# Antibody swaps against a DUF4258 protein

The target is a DUF4258 domain-containing protein, and the binder is an antibody Fv.

Target sequence: MDIKKIQTKIKSGEYEISYHAEKERYAEDIDIHDLETAILNGEILEEYVHDPRGPSCLILGYSKGRPIHIVCGYTKTGWIRIITVYIPKAPKWIDEKTRAKGEKNGS

Starting Fv: VH: QVQLVQSGAEVKKPGASVKVSCKASGYTFTNYDIEWVRQAPRQGLEWMGEIIVFRGTARLNQKFKDRVTMTRDTSTSTVYMELSSLRSEDTAVYYCARWAEGAPLAYWGQGTLVTVSS VL: DIVMTQTPLSLSVTPGQPASISCRSSQSVVYKSGFTSLYWYLHKPGQPPQLLIYEASKRASGVPDRFSGSGSGTDFTLKISRVEAEDVGVYYCMQGKQDPTTFGGGTKVEIK

Folding the sequences together gives this model.
């Protein structure tokens, strides 16, 4: 997946947010501006090529200094689907970039 | 190097408006928000709001909502804060600031003194 | 708005002696994830404010290790283990959890 292409879709509003991701972002007070800002300064940390629903990736970005993890993929129509949004934390993450030894993706 | 360079000091009369500029350099301008903080003489720091540079939309402290406009010009990497209907209590140093990974308000402009007097 | 209350309002400290500044918030500044949106700034005369501590306890780049932050929930402390002449200024705590972002009233630190 290409971070520049994802960012272009976010800028144009060509994305949707899963029900799961909506619940998670509300629980952490991550508003739409926080989510968009994080993707726009974000970097891809991991790629998940074996997802049954198609390829997806993990993006690390920040809003007002707070680290945010976003998992996203493409819809059939070429939009971005935001699958999961969460704050990286122990024990699964040592820091916002480093997965703890022996932990699996799908935090 | 991240730099925020603000416009020079201004003297205004009550009821006028002031527009302070903040020119950014050393990073991708649209990737970061810019926040505005002011300090009146012998007073503490007061957050005025922020501009989401990529969208050009503002999130304002409700205290200033009716008097403050925040804008940006991506072609010059510059944000603007305009405060209208000035009062003597608006005399302050006005700062722009950018967040860094881990912290808000990490990089600050040099400040702009705005004096409101008859 | 989250009200940030600092004590004391001023400190006069003999060089080399410790200083301690308290900051209390009117409600929690900790997200459900455990992320603590509490920061300390130093405003020296003639300079813009500078970040000292982020996430309640982490020192910003270039900040001496004599500065330390601690606390949780609504009660936070900044400590200077040995105050030096360059530490003079006004210290502010700040919360970024809830709009509007709010600062404490400040604590002026002076050398006596």
């Amino acid at each position: 997946m290409d971070i520049k292409k994802i960012q272009t879709k976010i800028k144009s509003g060509e994305y949707e947010i899963s029900y799961h991701a909506e619940k998670e972002r509300y629980a952490e007070d991550i508003d739409i501006h926080d989510l968009e800002t994080a993707i726009l300064n974000g970097e891809i940390l991991e790629e998940y090529v074996h997802d049954p629903r198609g390829p997806s990736c993990l993006i690390l970005g920040y809003s007002k200094g707070r680290p945010i993890h976003i998992v996203c993929g493409y819809t059939k129509t070429g939009w971005i689907r935001i699958i999961t949004v969460y704050i990286p934390k122990a024990p699964k993450w040592i820091d916002e970039k480093t997965r703890a030894k022996g932990e699996k993706n799908g935090s | 190097q991240v730099q925020l360079v603000q416009s020079g000091a201004e003297v205004k009369k009550p009821g006028a408006s002031v527009k302070v500029s903040c020119k950014a350099s050393g990073y991708t301008f649209t990737n970061y928000d810019i926040e505005w903080v002011r300090q009146a003489p012998r007073q503490g720091l007061e957050w005025m709001g922020e501009i989401i540079v990529f969208r050009g939309t503002a999130r304002l402290n409700q205290k200033f909502k009716d008097r403050v406009t925040m804008t940006r010009d991506t072609s010059t990497s510059t944000v603007y804060m305009e405060l209208s209907s000035l009062r003597s209590e608006d005399t302050a140093v006005y700062y722009c600031a950018r967040w860094a990974e881990g912290a808000p308000l990490a990089y600050w402009g040099q400040g702009t003194l705005v004096t409101v007097s008859s | 708005d989250i009200v940030m209350t600092q004590t004391p309002l001023s400190l006069s400290v003999t060089p080399g002696q410790p200083a301690s500044i308290s900051c209390r918030s009117s409600q929690s500044v900790v997200y459900k994830s455990g992320f603590t949106s509490l920061y300390w700034y130093l405003h020296k005369p003639g300079q813009p404010p500078q970040l000292l501590i982020y996430e309640a306890s982490k020192r910003a780049s270039g900040v001496p290790d004599r500065f330390s932050g601690s606390g949780s929930g609504t009660d936070f402390t900044l400590k200077i283990s040995r105050v030096e002449a360059e530490d003079v200024g006004v210290y502010y705590c700040m919360q970024g959890k809830q709009d509007p972002t709010t600062f404490g009233g400040g604590t002026k630190v002076e050398i006596k």

The target's site combines a helical face, including K11, H33, E36 and L40, with a strand-and-loop stretch from Y62 to P67. Numbering is sequential along each chain. All structures and binding effects here are computed, and only experiments could confirm them.

## Round 1

Q: Light-chain F35, in CDR-L1, rests against target R66 and P67. Does F35Q improve, impair or maintain binding?

A: It likely impairs binding severely. No reliable pose emerges, but glutamine is probably a poor substitute for the ring's broad packing surface.

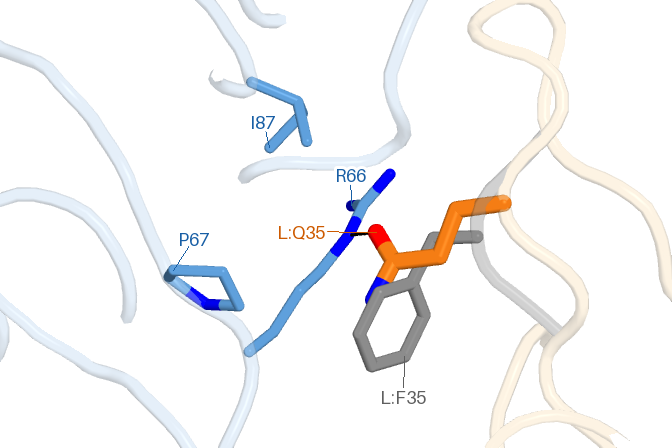
Light-chain F35Q, with the old side chain gray, the new one orange, and target R66, P67 and I87 blue. Dashes in these pictures mark polar contacts in a single prediction; the text counts only contacts that most of the models share.

## Round 2

Q: Heavy-chain R59, in CDR-H2, forms salt bridges with target D31 and D34, close to the like-charged K64. Does R59S outperform the running best?

A: No, it is predicted to underperform. Its pose is uncertain, though losing the bridges may outweigh any relief from repulsion.

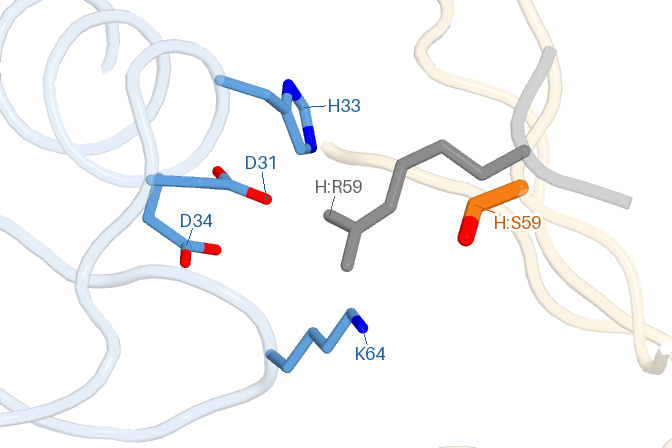
Heavy-chain R59S with target D31, H33, D34 and K64.

## Round 3

Q: Light-chain K32, in CDR-L1, grazes target A27 and E28. What does K32R do to affinity?

A: It leaves predicted affinity about the same and is not kept. Arginine settles against target A27, and heavy-chain N31 gains a hydrogen bond to the backbone of target L40, apparently to little effect.

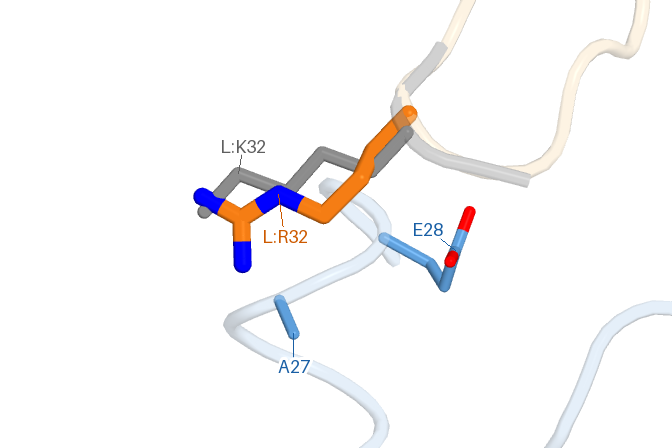
Light-chain K32R beside target A27 and E28.

## Round 4

Q: Heavy-chain E101, in CDR-H3, lies against target Y62. What would you expect from E101F?

A: Expect weaker binding. The variant cannot be placed reliably; a bulky, rigid ring may crowd this spot.

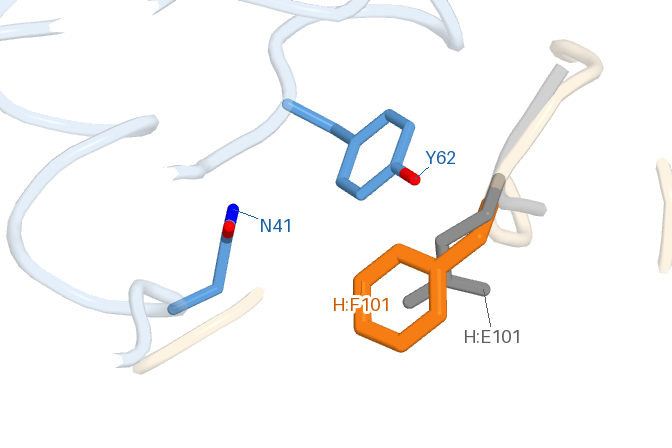
Heavy-chain E101F with target N41 and Y62.

## Round 5

Q: Heavy-chain E101G removes that same side chain from beside target Y62. Would you estimate better, worse or similar binding?

A: Likely better, and this becomes the running best. Glycine only brushes Y62. Heavy-chain T30 and N31 gain hydrogen bonds to target K11, and N31 trades packing against target N41 for a bond to the L40 backbone. Heavy-chain R59 loses its bridge to target D34, and heavy-chain W99 its packing against target K64. Less bulk or more flexibility may let the antibody reseat.

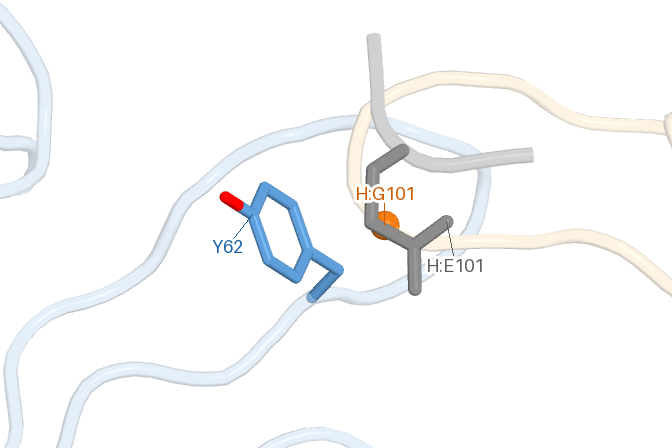
Heavy-chain E101G beside target Y62.

## Round 6

Q: Heavy-chain F54, in CDR-H2, nestles against target K11, E36 and L40. Does F54R beat the running best?

A: No, modelled binding is weaker. Arginine keeps the E36 and L40 contacts and forms a salt bridge with E36, while heavy-chain D33 and E50 gain bridges to target K64. However, target K11 loses its ring contact and its hydrogen bonds to heavy-chain T30 and N31, which may matter more.

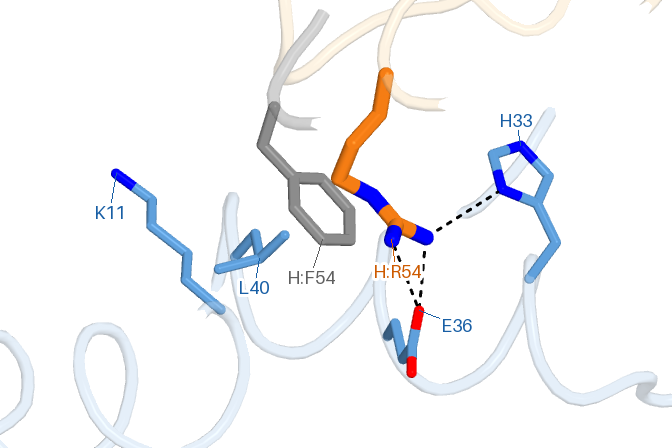
Heavy-chain F54R among target K11, H33, E36 and L40.

## Round 7

Q: Heavy-chain T30, in CDR-H1, hydrogen-bonds to target K11. How does T30V affect affinity?

A: It sharply reduces predicted affinity, leaving no dependable pose. Valine is about threonine's size, which points to the missing hydroxyl.

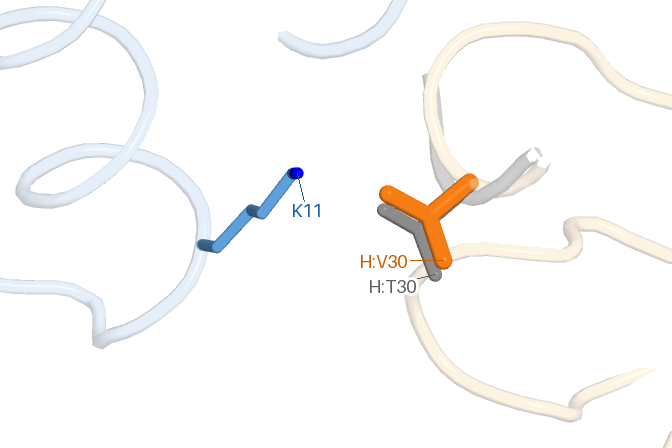
Heavy-chain T30V laid onto the earlier design's pose, with target K11.

## Round 8

Q: Light-chain Y31, in CDR-L1, leans on target D29 and R66. What would you expect if Y31R were applied?

A: Expect much weaker binding. The pose is unresolved, but replacing a ring with a positive charge beside R66 plausibly turns packing into repulsion.

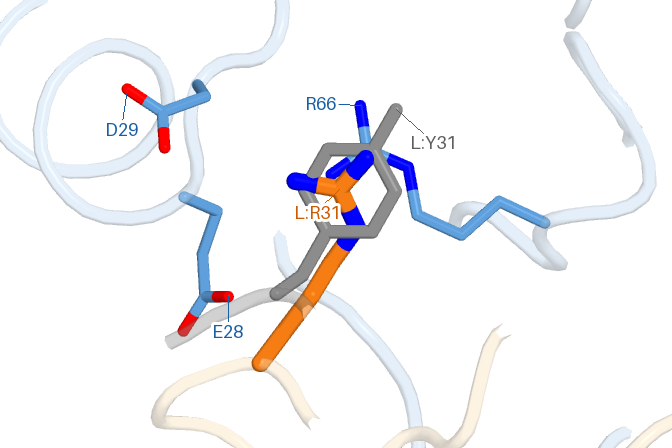
Light-chain Y31R with target E28, D29 and R66.

## Round 9

Q: Heavy-chain R55, in CDR-H2, makes a salt bridge with target E36. Does R55P strengthen, weaken or preserve binding?

A: It likely weakens binding greatly, and no clear pose results. Proline cannot pair with the acid and may also strain the loop.

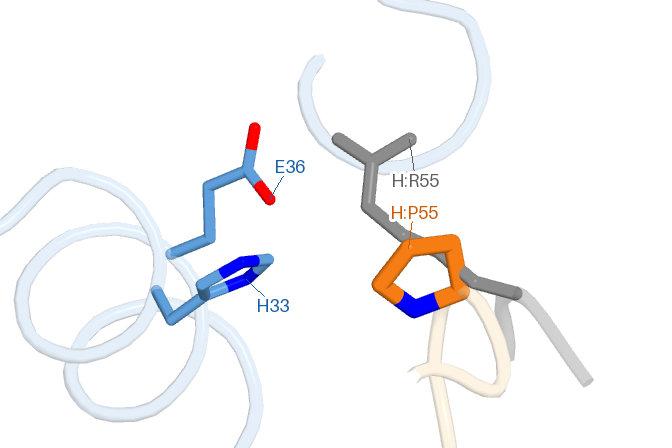
Heavy-chain R55P near target H33 and E36.

## Round 10

Q: Heavy-chain T30A puts alanine where threonine bonds to target K11. Does it outperform the running best?

A: No, predicted binding falls far short, with no settled pose. Since valine also fares badly, the hydrogen bond seems more important than size.

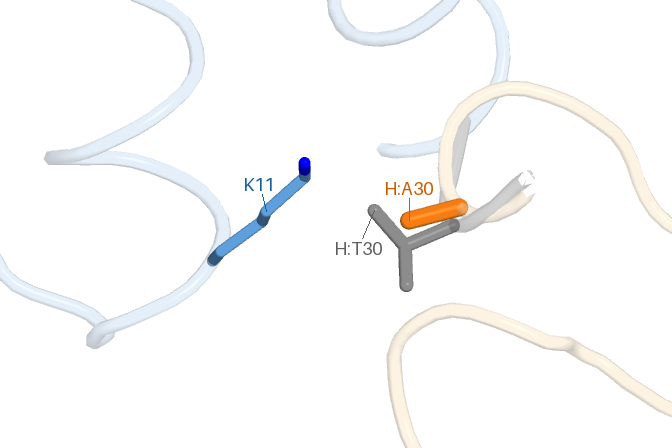
Heavy-chain T30A overlaid on the earlier design's pose, beside target K11.

## Round 11

Q: Heavy-chain R55I puts isoleucine in place of the arginine paired with target E36. What happens to affinity?

A: Computed affinity drops steeply, and the placement is uncertain. Isoleucine lacks proline's backbone constraint, so the lost salt bridge is the likely common cause.

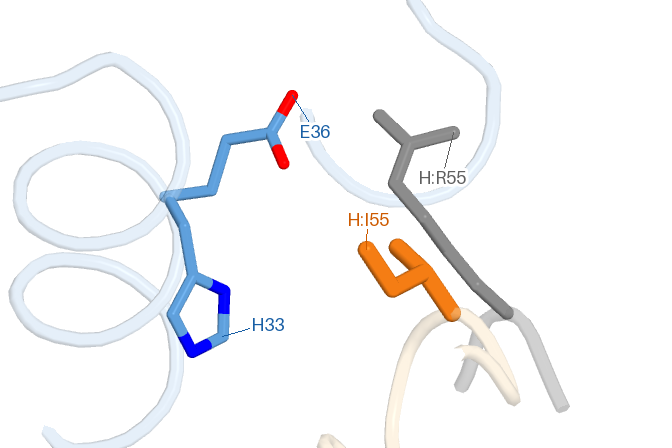
Heavy-chain R55I laid onto the earlier design's pose, with target H33 and E36.

## Round 12

Q: Light-chain G96, in CDR-L3, only just reaches target K64. What should we expect from G96A?

A: Expect much stronger binding; the swap joins heavy-chain E101G in the running best. Alanine touches K64 just as lightly, so the contacts do not explain the gain. Its methyl group might steady the loop.

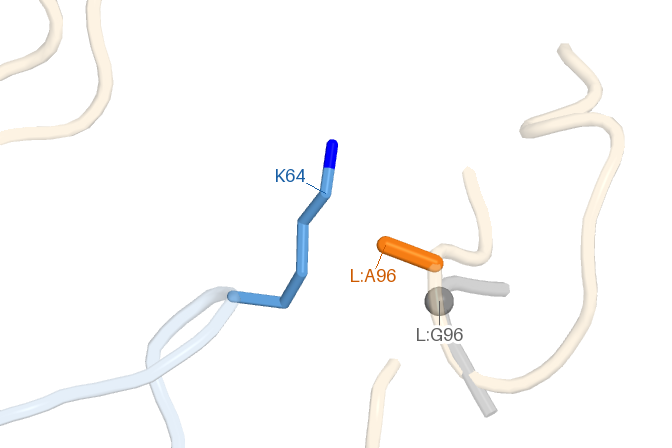
Light-chain G96A beside target K64.

## Round 13

Q: Light-chain Y31 now rests against just R66 on the target. In this background, does Y31R improve, impair or maintain binding?

A: It likely impairs binding severely again, without a trustworthy pose. Lost packing and neighbouring positive charges remain plausible reasons.

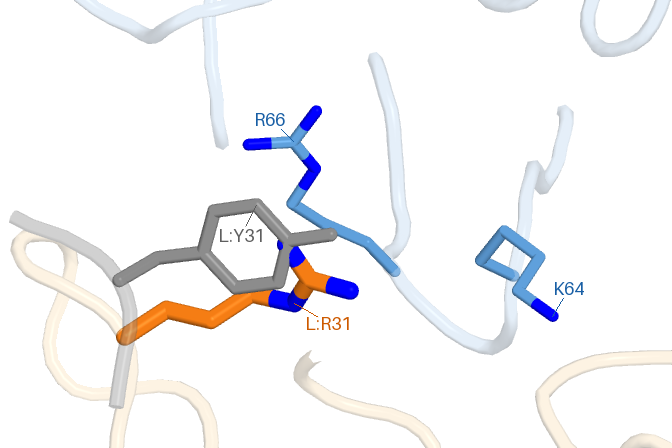
Light-chain Y31R with target K64 and R66.

## Round 14

Q: Heavy-chain W99, in CDR-H3, lies against target K64 and G65. Does W99Q bind better than the running best?

A: Yes, it is predicted to, and it is carried forward. Glutamine hydrogen-bonds to the backbone of target Y62 and K64, suggesting that an amide suits this polar edge better than a large ring. Heavy-chain R59 also gains a hydrogen bond to target H33, and heavy-chain P104 meets target K64.

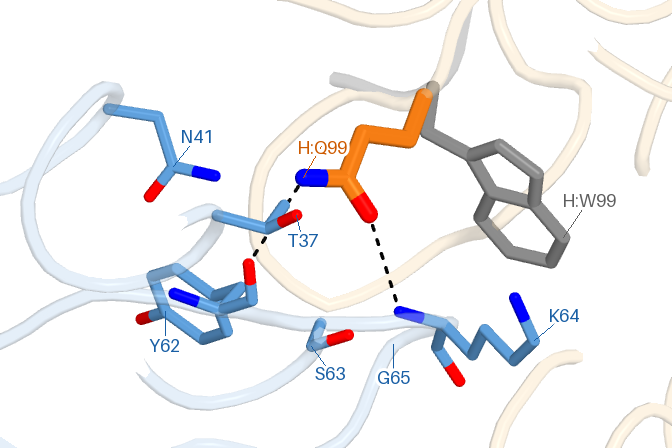
Heavy-chain W99Q with target T37, N41 and Y62 through G65.

## Round 15

Q: Heavy-chain Q99 now bonds to the backbone of target Y62 and K64. What does Q99Y do to affinity?

A: It greatly reduces predicted affinity. Tyrosine lies against target T37 and N41 instead, and heavy-chain P104 loses its packing against target K64. The new contacts apparently cannot replace the backbone bonds.

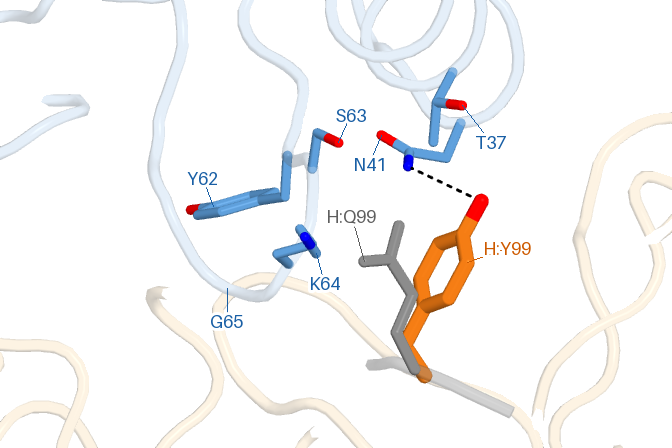
Heavy-chain Q99Y with target T37, N41 and Y62 through G65.

## Round 16

Q: Light-chain Y31 still leans on target R66. What would you expect from Y31Q?

A: Expect weaker binding. Glutamine both contacts and hydrogen-bonds to R66, and heavy-chain F54 gains packing against target E36. Even so, an aromatic face probably suits the arginine better.

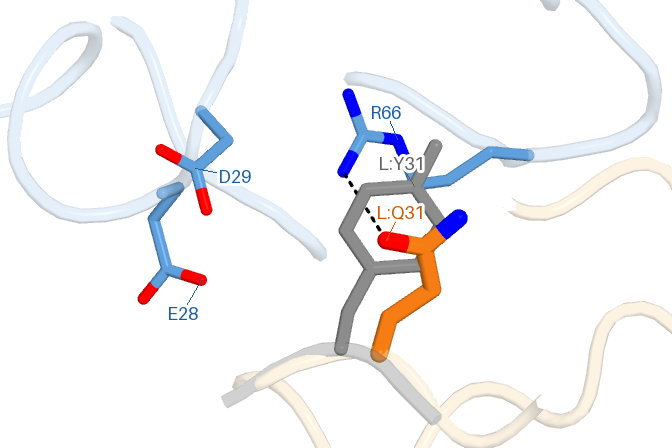
Light-chain Y31Q near target E28, D29 and R66.

## Round 17

Q: Heavy-chain A103, in CDR-H3, skims target G65. Does A103V help, hurt or maintain binding?

A: It likely maintains binding, and the running best stands. Valine also makes only glancing contact, so its extra bulk seems to go unused.

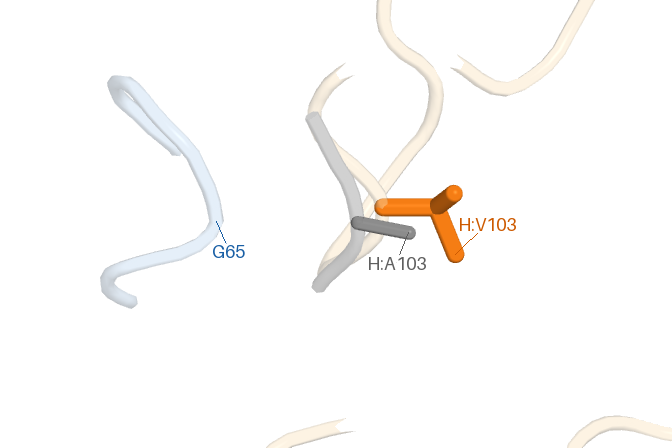
Heavy-chain A103V beside target G65.

## Round 18

Q: Heavy-chain G102, in CDR-H3, lightly touches target Y62 and G65. Does G102I outperform the running best?

A: No, they are predicted to perform alike, so glycine stays. Isoleucine adds packing against Y62, perhaps offset by reduced loop flexibility.

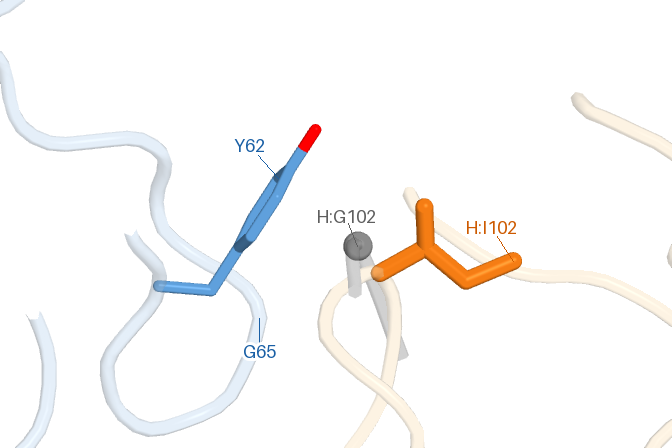
Heavy-chain G102I with target Y62 and G65.

## The best design

The overall best combines heavy-chain W99Q + E101G with light-chain G96A. Its predicted binding is far better than the starting design's, and its interface is modelled with confidence.

Final Fv: VH: QVQLVQSGAEVKKPGASVKVSCKASGYTFTNYDIEWVRQAPRQGLEWMGEIIVFRGTARLNQKFKDRVTMTRDTSTSTVYMELSSLRSEDTAVYYCARQAGGAPLAYWGQGTLVTVSS VL: DIVMTQTPLSLSVTPGQPASISCRSSQSVVYKSGFTSLYWYLHKPGQPPQLLIYEASKRASGVPDRFSGSGSGTDFTLKISRVEAEDVGVYYCMQAKQDPTTFGGGTKVEIK

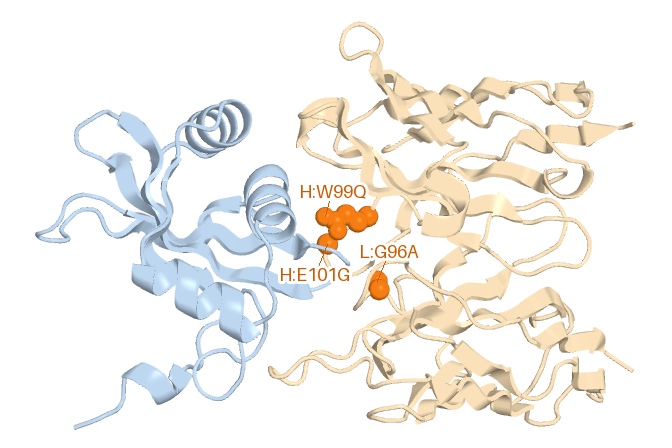
The whole final complex, with the target pale blue, the binder pale orange, and side chains that differ from the start as orange spheres.

## What this target wants

On the helical face, the predictions favor a hydroxyl at heavy-chain 30 for target K11, an aromatic ring at heavy-chain 54 against target K11 and L40, and a positive charge at heavy-chain 55 for target E36. Arginine is also preferred to serine at heavy-chain 59, which ends up bonded to target H33.

Along the strands and loop, they favor glutamine at heavy-chain 99 to bond with the target's backbone, and aromatic rings at light-chain 31 and 35 around target R66. Small residues do best at two positions with little direct contact: glycine at heavy-chain 101 and alanine at light-chain 96.

The larger side chains tried at light-chain 32 and heavy-chain 102 and 103 bring no predicted benefit. The predictions argue against bulky rings at heavy-chain 99 or 101, a positive charge at light-chain 31, and trading the key aromatic rings for polar side chains, even when that adds a hydrogen bond or salt bridge.